A lysine near the C-terminus of the target, flanked by a hydrophobic helical surface and an acidic tail, marked the site addressed here. The target was an ArnR1-like winged helix-turn-helix domain-containing protein from a Candidatus Lokiarchaeota archaeon, and the binder was a 113-residue nanobody, numbered sequentially along its chain. All structures, and all gains or losses in binding, were computed rather than measured.

Target sequence: MEKTAHDPSEKDKETLLSFRYLLGEMGIQMLVAIYRGANTKTAIQLLSGVPMSCVIGRLPVLLNLNLVYQTQEEYHVTEKGIQFLKVTDQD

Starting design: DVQLQASGGGSVQAGGSLRLSCVASQNIDSMWLLGWYRQVPGSQRERVALILFDDPEYAGSVEGRFTISRDNAKNSIYLQMNNLKPEDSAVYYCRARGFGAYWGQGTQVTVSS

The two are predicted to dock like this:
């Protein structure tokens, strides 16, 4: 079976899109903000409009799904996170 | 409720160019994904081009020939189509995806040999 390193298959796209149910609107708002350059909790709150208590509560979900990674308290979108935003075209 | 109005379709000879426009009734600044799709009667809509904010992506069949862009100040989405082929003939639909998802009504493109 051939391994691909960069583009998701159709099955992988459906699995990826299903994460929207775990994220909810606020999780997606946060992911969009991080994509746009918000890399701290405060910047995420300000750019996403999501209340700080929800930012704190949902960051672990973004990290656990590997849509975001953290380095020294700065948050960044993974390639998987970018692909998630693109597959929302199917929603 | 956002309405999208697509225009710019028409008939053109193979090798020609067309520019599609799509005007939104409301601000599109926060919509993270804008796109163009096309459909031939009896087939499913297929994705032609997407733009994630300012970062475009294309179907392989159109890459190098088509360019998607957005102009947030005009609430508009564009598709520049160059070197058109008969296989590009279809109804073209614009789409805007934010927390809501919206479709335009489509514009016909016909490319003759």
């Amino acid at each position: 079976m051939e391994k691909t390193a960069h583009d998701p298959s159709e099955k992988d796209k459906e699995t990826l899109l299903s994460f929207r149910y775990l994220l909810g609107e606020m999780g997606i708002q946060m992911l969009v903000a991080i994509y746009r350059g918000a890399n701290t909790k405060t910047a995420i709150q300000l750019l996403s409009g999501v209340p700080m208590s929800c930012v704190i509560g949902r960051l672990p979900v973004l990290l656990n799904l590997n849509l975001v990674y953290q380095t020294q308290e700065e948050y960044h979108v993974t390639e998987k996170g970018i692909q998630f935003l693109k597959v929302t075209d199917q929603d | 409720d956002v309405q999208l109005q697509a225009s710019g379709g028409g008939s053109v000879q193979a090798g020609g160019s067309l520019r599609l426009s799509c005007v939104a009734s409301q601000n599109i600044d926060s919509m993270w994904l804008l796109g163009w799709y096309r459909q031939v009667p009896g087939s499913q809509r297929e994705r032609v081009a997407l733009i994630l904010f300012d970062d475009p992506e294309y179907a392989g069949s159109v890459e190098g020939r088509f360019t998607i862009s957005r102009d947030n100040a005009k609430n508009s989405i564009y598709l520049q189509m160059n070197n058109l082929k008969p296989e590009d003939s279809a109804v073209y639909y614009c789409r805007a995806r934010g927390f809501g998802a919206y479709w335009g009504q489509g514009t016909q493109v016909t490319v003759s040999s």

In the starting model, binder residues Trp32, Leu52 and Phe53 covered a patch formed by the target's Ile28, Val32, Tyr35, Arg36 and Leu85. The binder's Leu33, Leu52 and Glu57 met target Lys86, while its Tyr37, Arg47, Arg95 and Arg97 engaged the tail around Asp89 and Asp91. Each step below was made on the best design so far and compared with it.

For binding to the target, the first step, F53M with F99N, was predicted to be harmful. In CDR2, Met53 kept the phenylalanine's contacts with target Val32, Tyr35 and Arg36. In CDR3, Phe99 had rested against target Glu25, Ile28 and Gln29, whereas Asn99 only grazed Gln29. Binder Trp32 also lost its hydrogen bond to target Thr88. The cost could not be assigned to either change, and neither was kept.

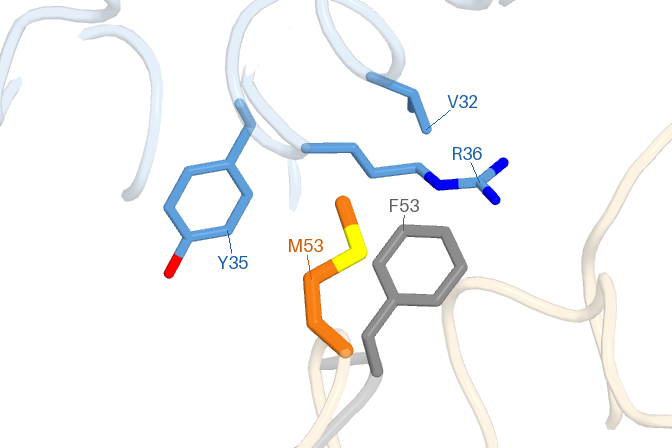
F53M beside target Val32, Tyr35 and Arg36, with the old side chain gray, the new one orange and target residues blue. Only one of the repeated predictions is pictured each time, with dashes for its possible hydrogen bonds; the description keeps to bonds found in a majority of the models.

With L52M and R97T, the modelled association with the target seemed to deteriorate. Met52 in CDR2 still lay against target Tyr35, Leu85 and Lys86. Thr97 in CDR3 touched target Thr88 and Asp89, but lacked the arginine's salt bridge to Asp91 and its hydrogen bond to the Thr88 backbone. Removing a positive charge beside the acidic tail was a plausible cause, and the pair was dropped.

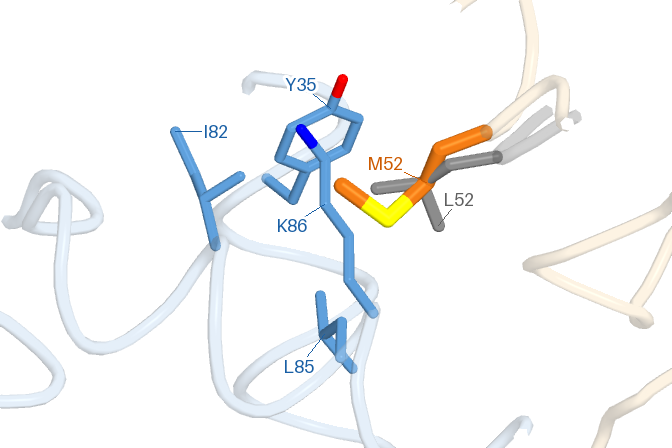
L52M among target Tyr35, Ile82, Leu85 and Lys86.

Carrying R97Y and F99Y, the binder was expected to attach much less firmly. No reliable bound structure emerged, so the new contacts were unknown. Tyrosine could not have reproduced the salt bridge from binder Arg97 to target Asp91, and at position 99 it added a hydroxyl to a ring that had lain against target Ile28. The starting design was retained.

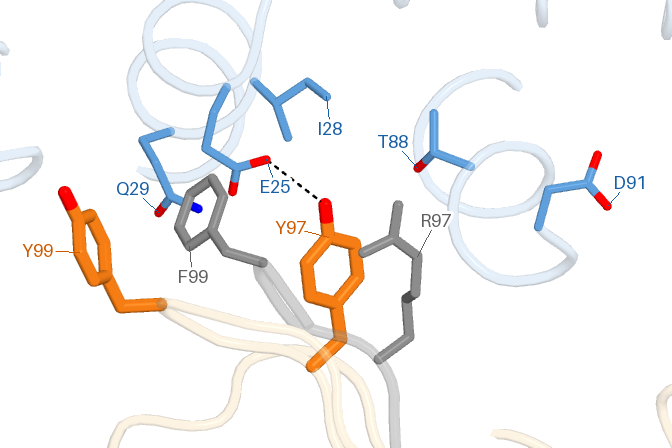
R97Y and F99Y near target Glu25, Ile28, Gln29, Thr88 and Asp91.

Together, W32Y and E57T boosted predicted affinity. In CDR1, Tyr32 preserved the tryptophan's packing against target Ile28, Val32 and Leu85 and its hydrogen bond to Thr88. In CDR2, Thr57 formed a hydrogen bond to target Lys86 in place of the glutamate's salt bridge, and binder Asp55 took over the pairing with that lysine. Binder Arg97 gained a salt bridge to target Glu25 while giving up its bond to the Thr88 backbone, and Phe99 lost touch with target Ile28. The rearranged charge pairs may have explained the gain. Both changes were carried forward.

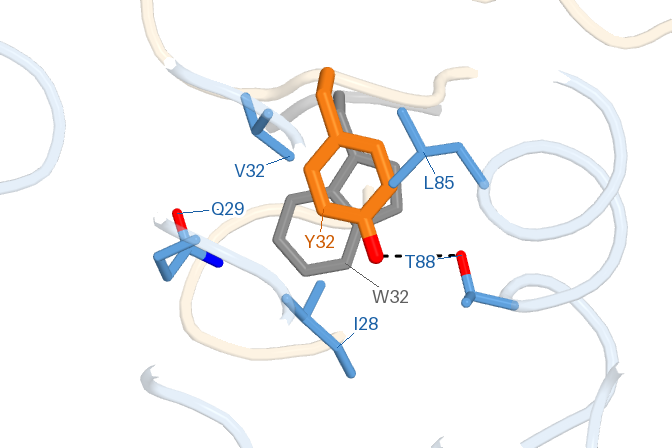
W32Y with target Ile28, Gln29, Val32, Leu85 and Thr88.

Benchmarked against this new design, the S30A and D55E variant ranked far lower for predicted binding. Position 30 in CDR1, previously without a stable contact, gained a backbone hydrogen bond to target Arg36. Glu55, however, lost the aspartate's salt bridge to target Lys86, and binder Leu33 and Leu50 came away from Lys86 and Asp89, respectively. The charge was unchanged, which suggested that side-chain length mattered at position 55. The variant was discarded.

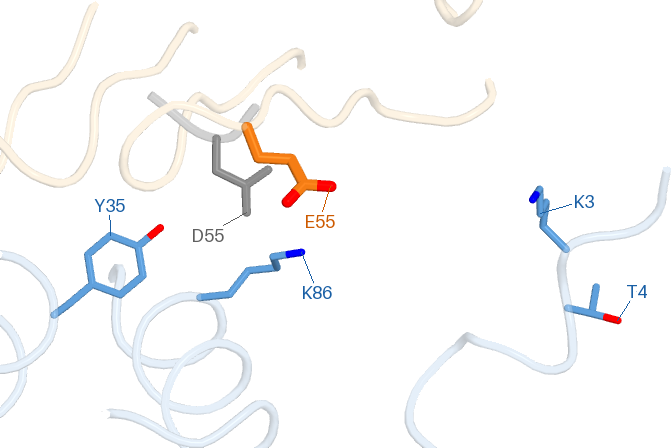
D55E shown with target Lys3, Thr4, Tyr35 and Lys86.

The result for L52I with F99H was that computed binding deteriorated sharply, leaving no trustworthy model of the complex. Binder Leu52 had fitted against target Tyr35, Leu85 and Lys86, where isoleucine would branch closer to the backbone. Histidine put a more polar ring where Phe99 had met target Glu25 and Gln29. Either could have been responsible, and both were set aside.

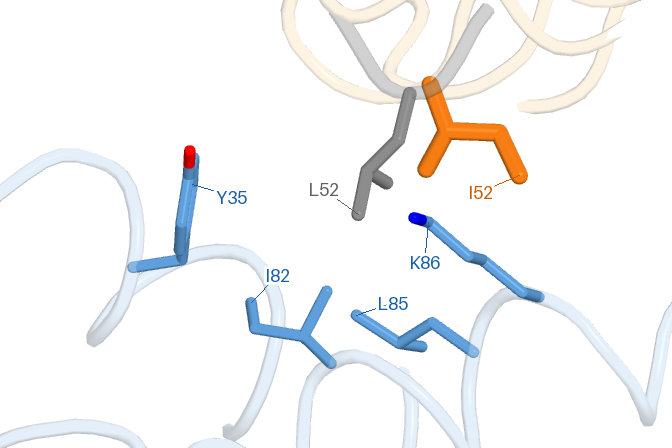
L52I next to target Tyr35, Ile82, Leu85 and Lys86.

The combination of L50I and F99T was beneficial for predicted binding. In CDR2, Leu50 had packed against target Asp89, whereas Ile50 lay against Lys86, whose long aliphatic stem is a reasonable partner for a hydrophobic side chain. Thr99 only brushed target Glu25 and Gln29, so a large ring was evidently dispensable there in this combination. The contributions were not separated, and the pair entered the best design so far.

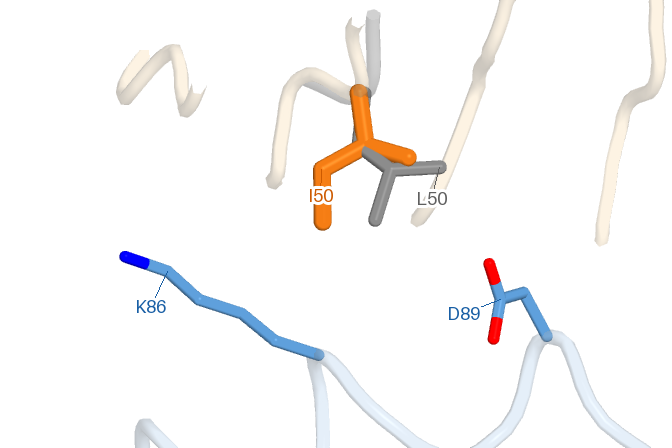
L50I beside target Lys86 and Asp89.

With F53L and R97K, the association seemed to weaken greatly in the calculations, and the binder could not be placed with confidence. Leucine removed the aromatic face that binder Phe53 had presented to target Val32, Tyr35 and Arg36. Lysine kept the charge with which Arg97 had paired with target Glu25, but not its forked guanidinium group. Conserving broad chemical class at both positions was not enough, and neither change was adopted.

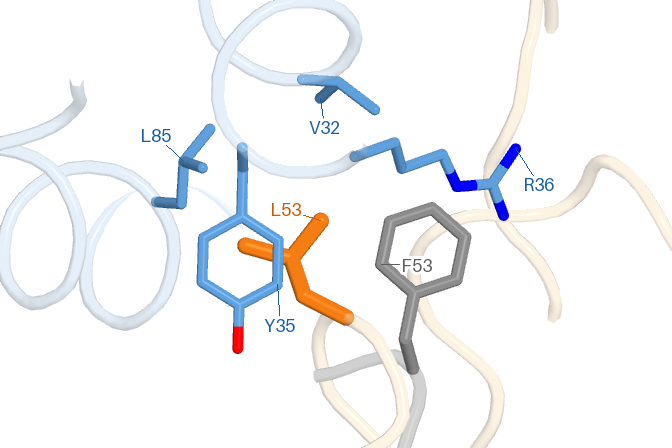
F53L with target Val32, Tyr35, Arg36 and Leu85.

A binder carrying I50V and T99D was predicted to attach far less firmly. The shorter Val50 no longer held target Lys86. Asp99 remained a marginal contact, but brought a negative charge near target Glu25. Elsewhere, binder Tyr32 lost its packing against target Ile28 and Leu85, and binder Arg47 lost its salt bridge to Asp89. Lost packing and charge repulsion may both have contributed, and the pair was rejected.

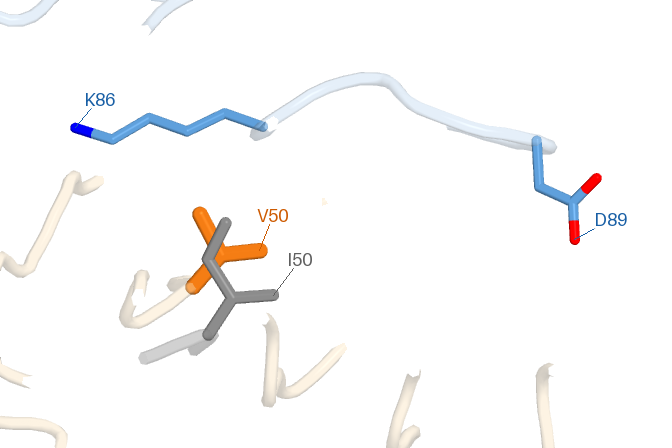
I50V near target Lys86 and Asp89.

L52Y with R95L severely compromised predicted affinity and gave no dependable pose. Tyrosine may have been too bulky for the space that binder Leu52 occupied between target Tyr35, Leu85 and Lys86. In CDR3, Arg95 had lain against target Asp89 and formed a salt bridge with Asp91, a bond unavailable to leucine. The best design so far was unchanged.

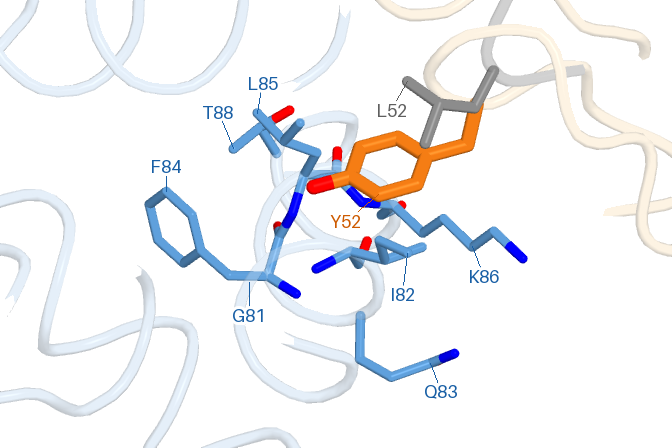
L52Y, laid onto the earlier design's pose, near target Ile82, Leu85, Lys86 and Thr88.

Against the best design so far, the I50V and R97Q variant ranked much lower for computed binding, and its placement was uncertain. Valine again shortened the side chain that had reached target Lys86. Glutamine could donate hydrogen bonds, but lacked the charge behind the salt bridge from binder Arg97 to target Glu25. Neither change was kept.

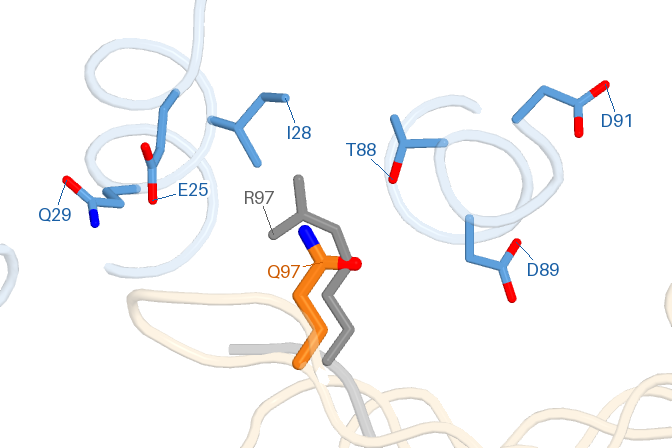
R97Q with target Glu25, Thr88, Asp89 and Asp91.

For L52S with F53N, the outcome was a steep decline in predicted binding, with no credible complex. These neighbouring binder residues had together covered target Val32, Tyr35, Arg36, Leu85 and Lys86. Smaller polar side chains would probably have left much of that surface unburied. The variant was not pursued.

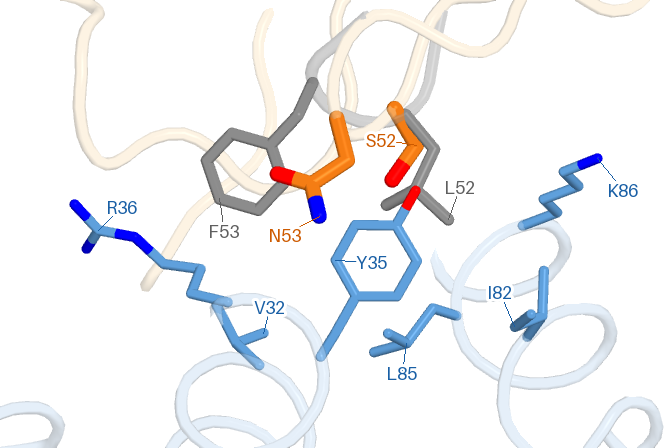
L52S and F53N, laid onto the earlier design's pose, beside target Val32, Tyr35, Arg36, Leu85 and Lys86.

For modelled binding, I50E with G98R was very harmful, and no pose could be trusted. Glutamate might have paired with target Lys86, but it replaced the hydrophobic contact of Ile50 and added a charge near target Asp89. In CDR3, Gly98 had hydrogen-bonded to target Gln29 through its backbone, a close approach that a large side chain could have obstructed. Both changes were dropped.

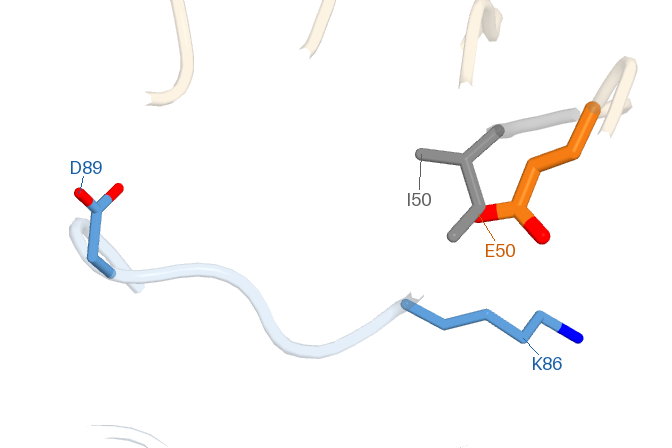
I50E shown with target Lys86 and Asp89.

With L33T and T57N, the predicted association appeared to deteriorate markedly, again without a reliable structure. Leu33 in CDR1 had packed against target Lys86 and Asp89, and threonine offered less reach and less nonpolar surface. Asparagine could in principle have kept the hydrogen bond from binder Thr57 to Lys86, though with different geometry. The pair was discarded.

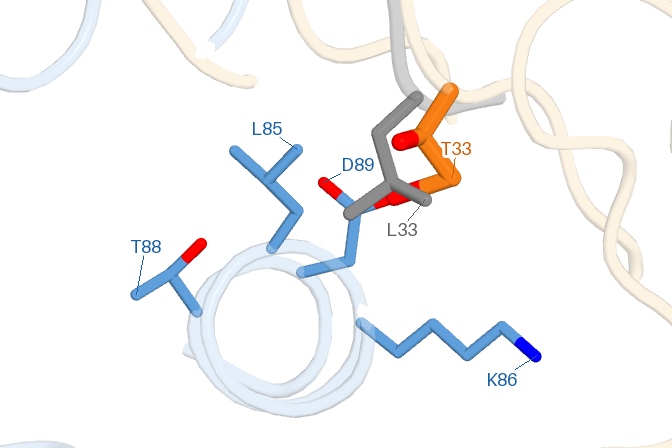
L33T among target Leu85, Lys86, Thr88 and Asp89.

Carrying I50V and A101S, the binder was expected to hold the target much less firmly. Val50 made only glancing contact with target Lys86, and Ser101 in CDR3 lost the alanine's faint contact with Asp91. The salt bridge from binder Arg47 to target Asp89 disappeared, as it had with I50V and T99D. Valine had now accompanied large losses with three different partners, which implicated it without isolating it. Ile50 and Ala101 were retained.

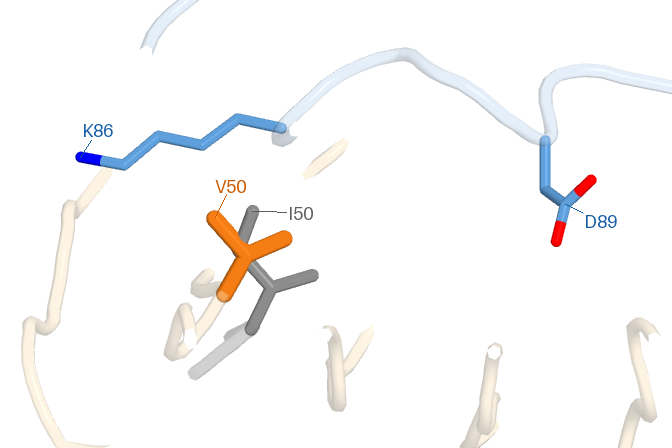
I50V alongside target Lys86 and Asp89.

The Y32K and A101L changes greatly reduced predicted affinity, and the binding mode was unresolved. Lysine put a charge where the ring of binder Tyr32 had covered target Ile28, Val32 and Leu85 and bonded to Thr88, a likely mismatch for so hydrophobic a patch. Leucine enlarged a residue that had scarcely reached target Asp91. Neither was carried forward.

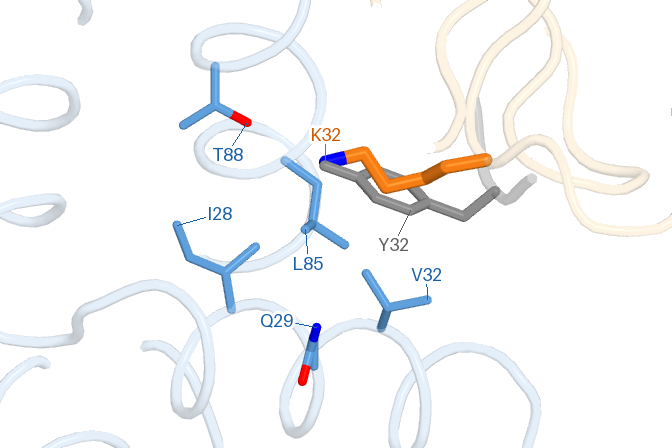
Y32K facing target Ile28, Gln29, Val32, Leu85 and Thr88.

Compared with the best design so far, the L34M and A101V variant ranked higher for predicted binding. Position 34 in CDR1 had no persistent target contact before or after, and Val101, like the alanine, only skimmed target Asp91. Direct contacts therefore did not explain the gain. Binder Arg95 acquired a hydrogen bond to the target's Thr88 backbone and Thr99 settled against Gln29, hinting at a small repositioning of CDR3. Both changes were kept.

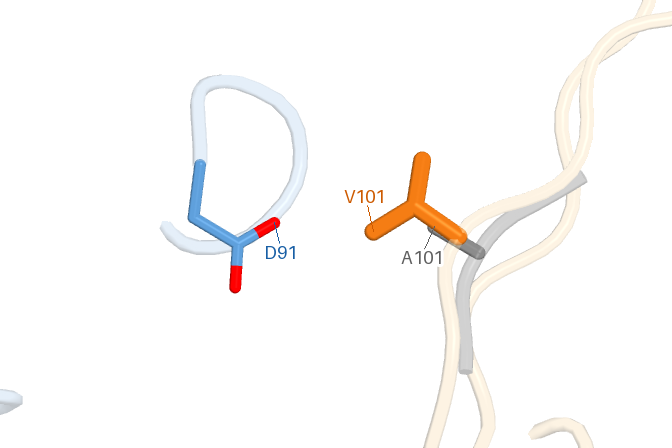
A101V near target Asp91.

The finding for L33W with L52S was that computed binding fell heavily, with no convincing pose. Tryptophan may have crowded target Lys86 and Asp89, where binder Leu33 had fitted, while serine stripped away most of the side chain that had met Tyr35, Leu85 and Lys86. The pair was rejected.

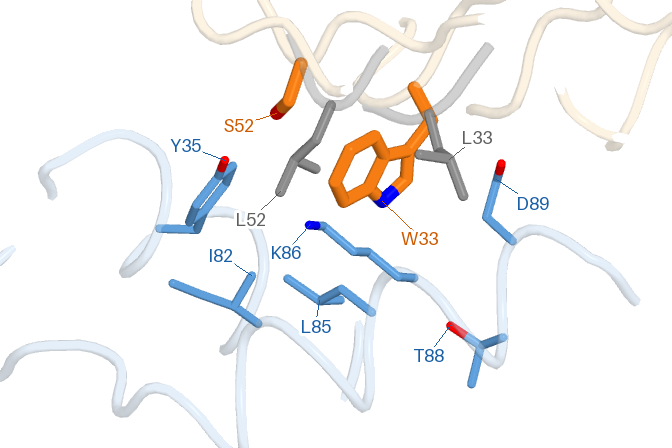
L33W and L52S with target Tyr35, Ile82, Leu85, Lys86, Thr88 and Asp89.

The best design overall carried W32Y, L34M, L50I, E57T, F99T and A101V. Its predicted binding was far better than that of the starting design, and its interface was modelled with confidence.

Final design: DVQLQASGGGSVQAGGSLRLSCVASQNIDSMYLMGWYRQVPGSQRERVAIILFDDPTYAGSVEGRFTISRDNAKNSIYLQMNNLKPEDSAVYYCRARGTGVYWGQGTQVTVSS

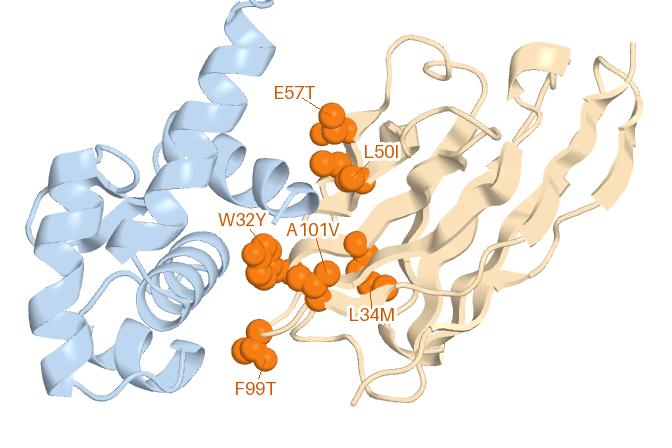
The final complex, with the target pale blue, the binder pale orange and side chains that differ from the start as orange spheres.

Because changes always came in pairs, preferences at single positions remained inferences. On the target's Ile28, Val32, Tyr35, Arg36 and Leu85, the predictions favored aromatic and aliphatic cover from binder Tyr32, Phe53 and Leu52. Around target Lys86, they favored packing by Leu33 and Ile50, a salt bridge from Asp55 and a hydrogen bond from Thr57. For the target's acidic Glu25, Asp89 and Asp91, they favored arginines at binder positions 47, 95 and 97, supported by a hydrogen bond from Tyr37, although Arg47 also sat near the like charge of target Lys13. Beside target Gln29, Gly98 and the small, neutral Thr99 sufficed, and Met34 with Val101 appeared to help indirectly.

The predictions disfavored every variant that replaced binder Leu33, Leu52, Phe53, Arg95 or Arg97, as well as those that shortened Ile50, lengthened Asp55 or placed a charge at position 32, 50, 98 or 99. Overall, they favored closely fitted hydrophobic side chains on the helical patch and the stem of Lys86, with complementary charges around them.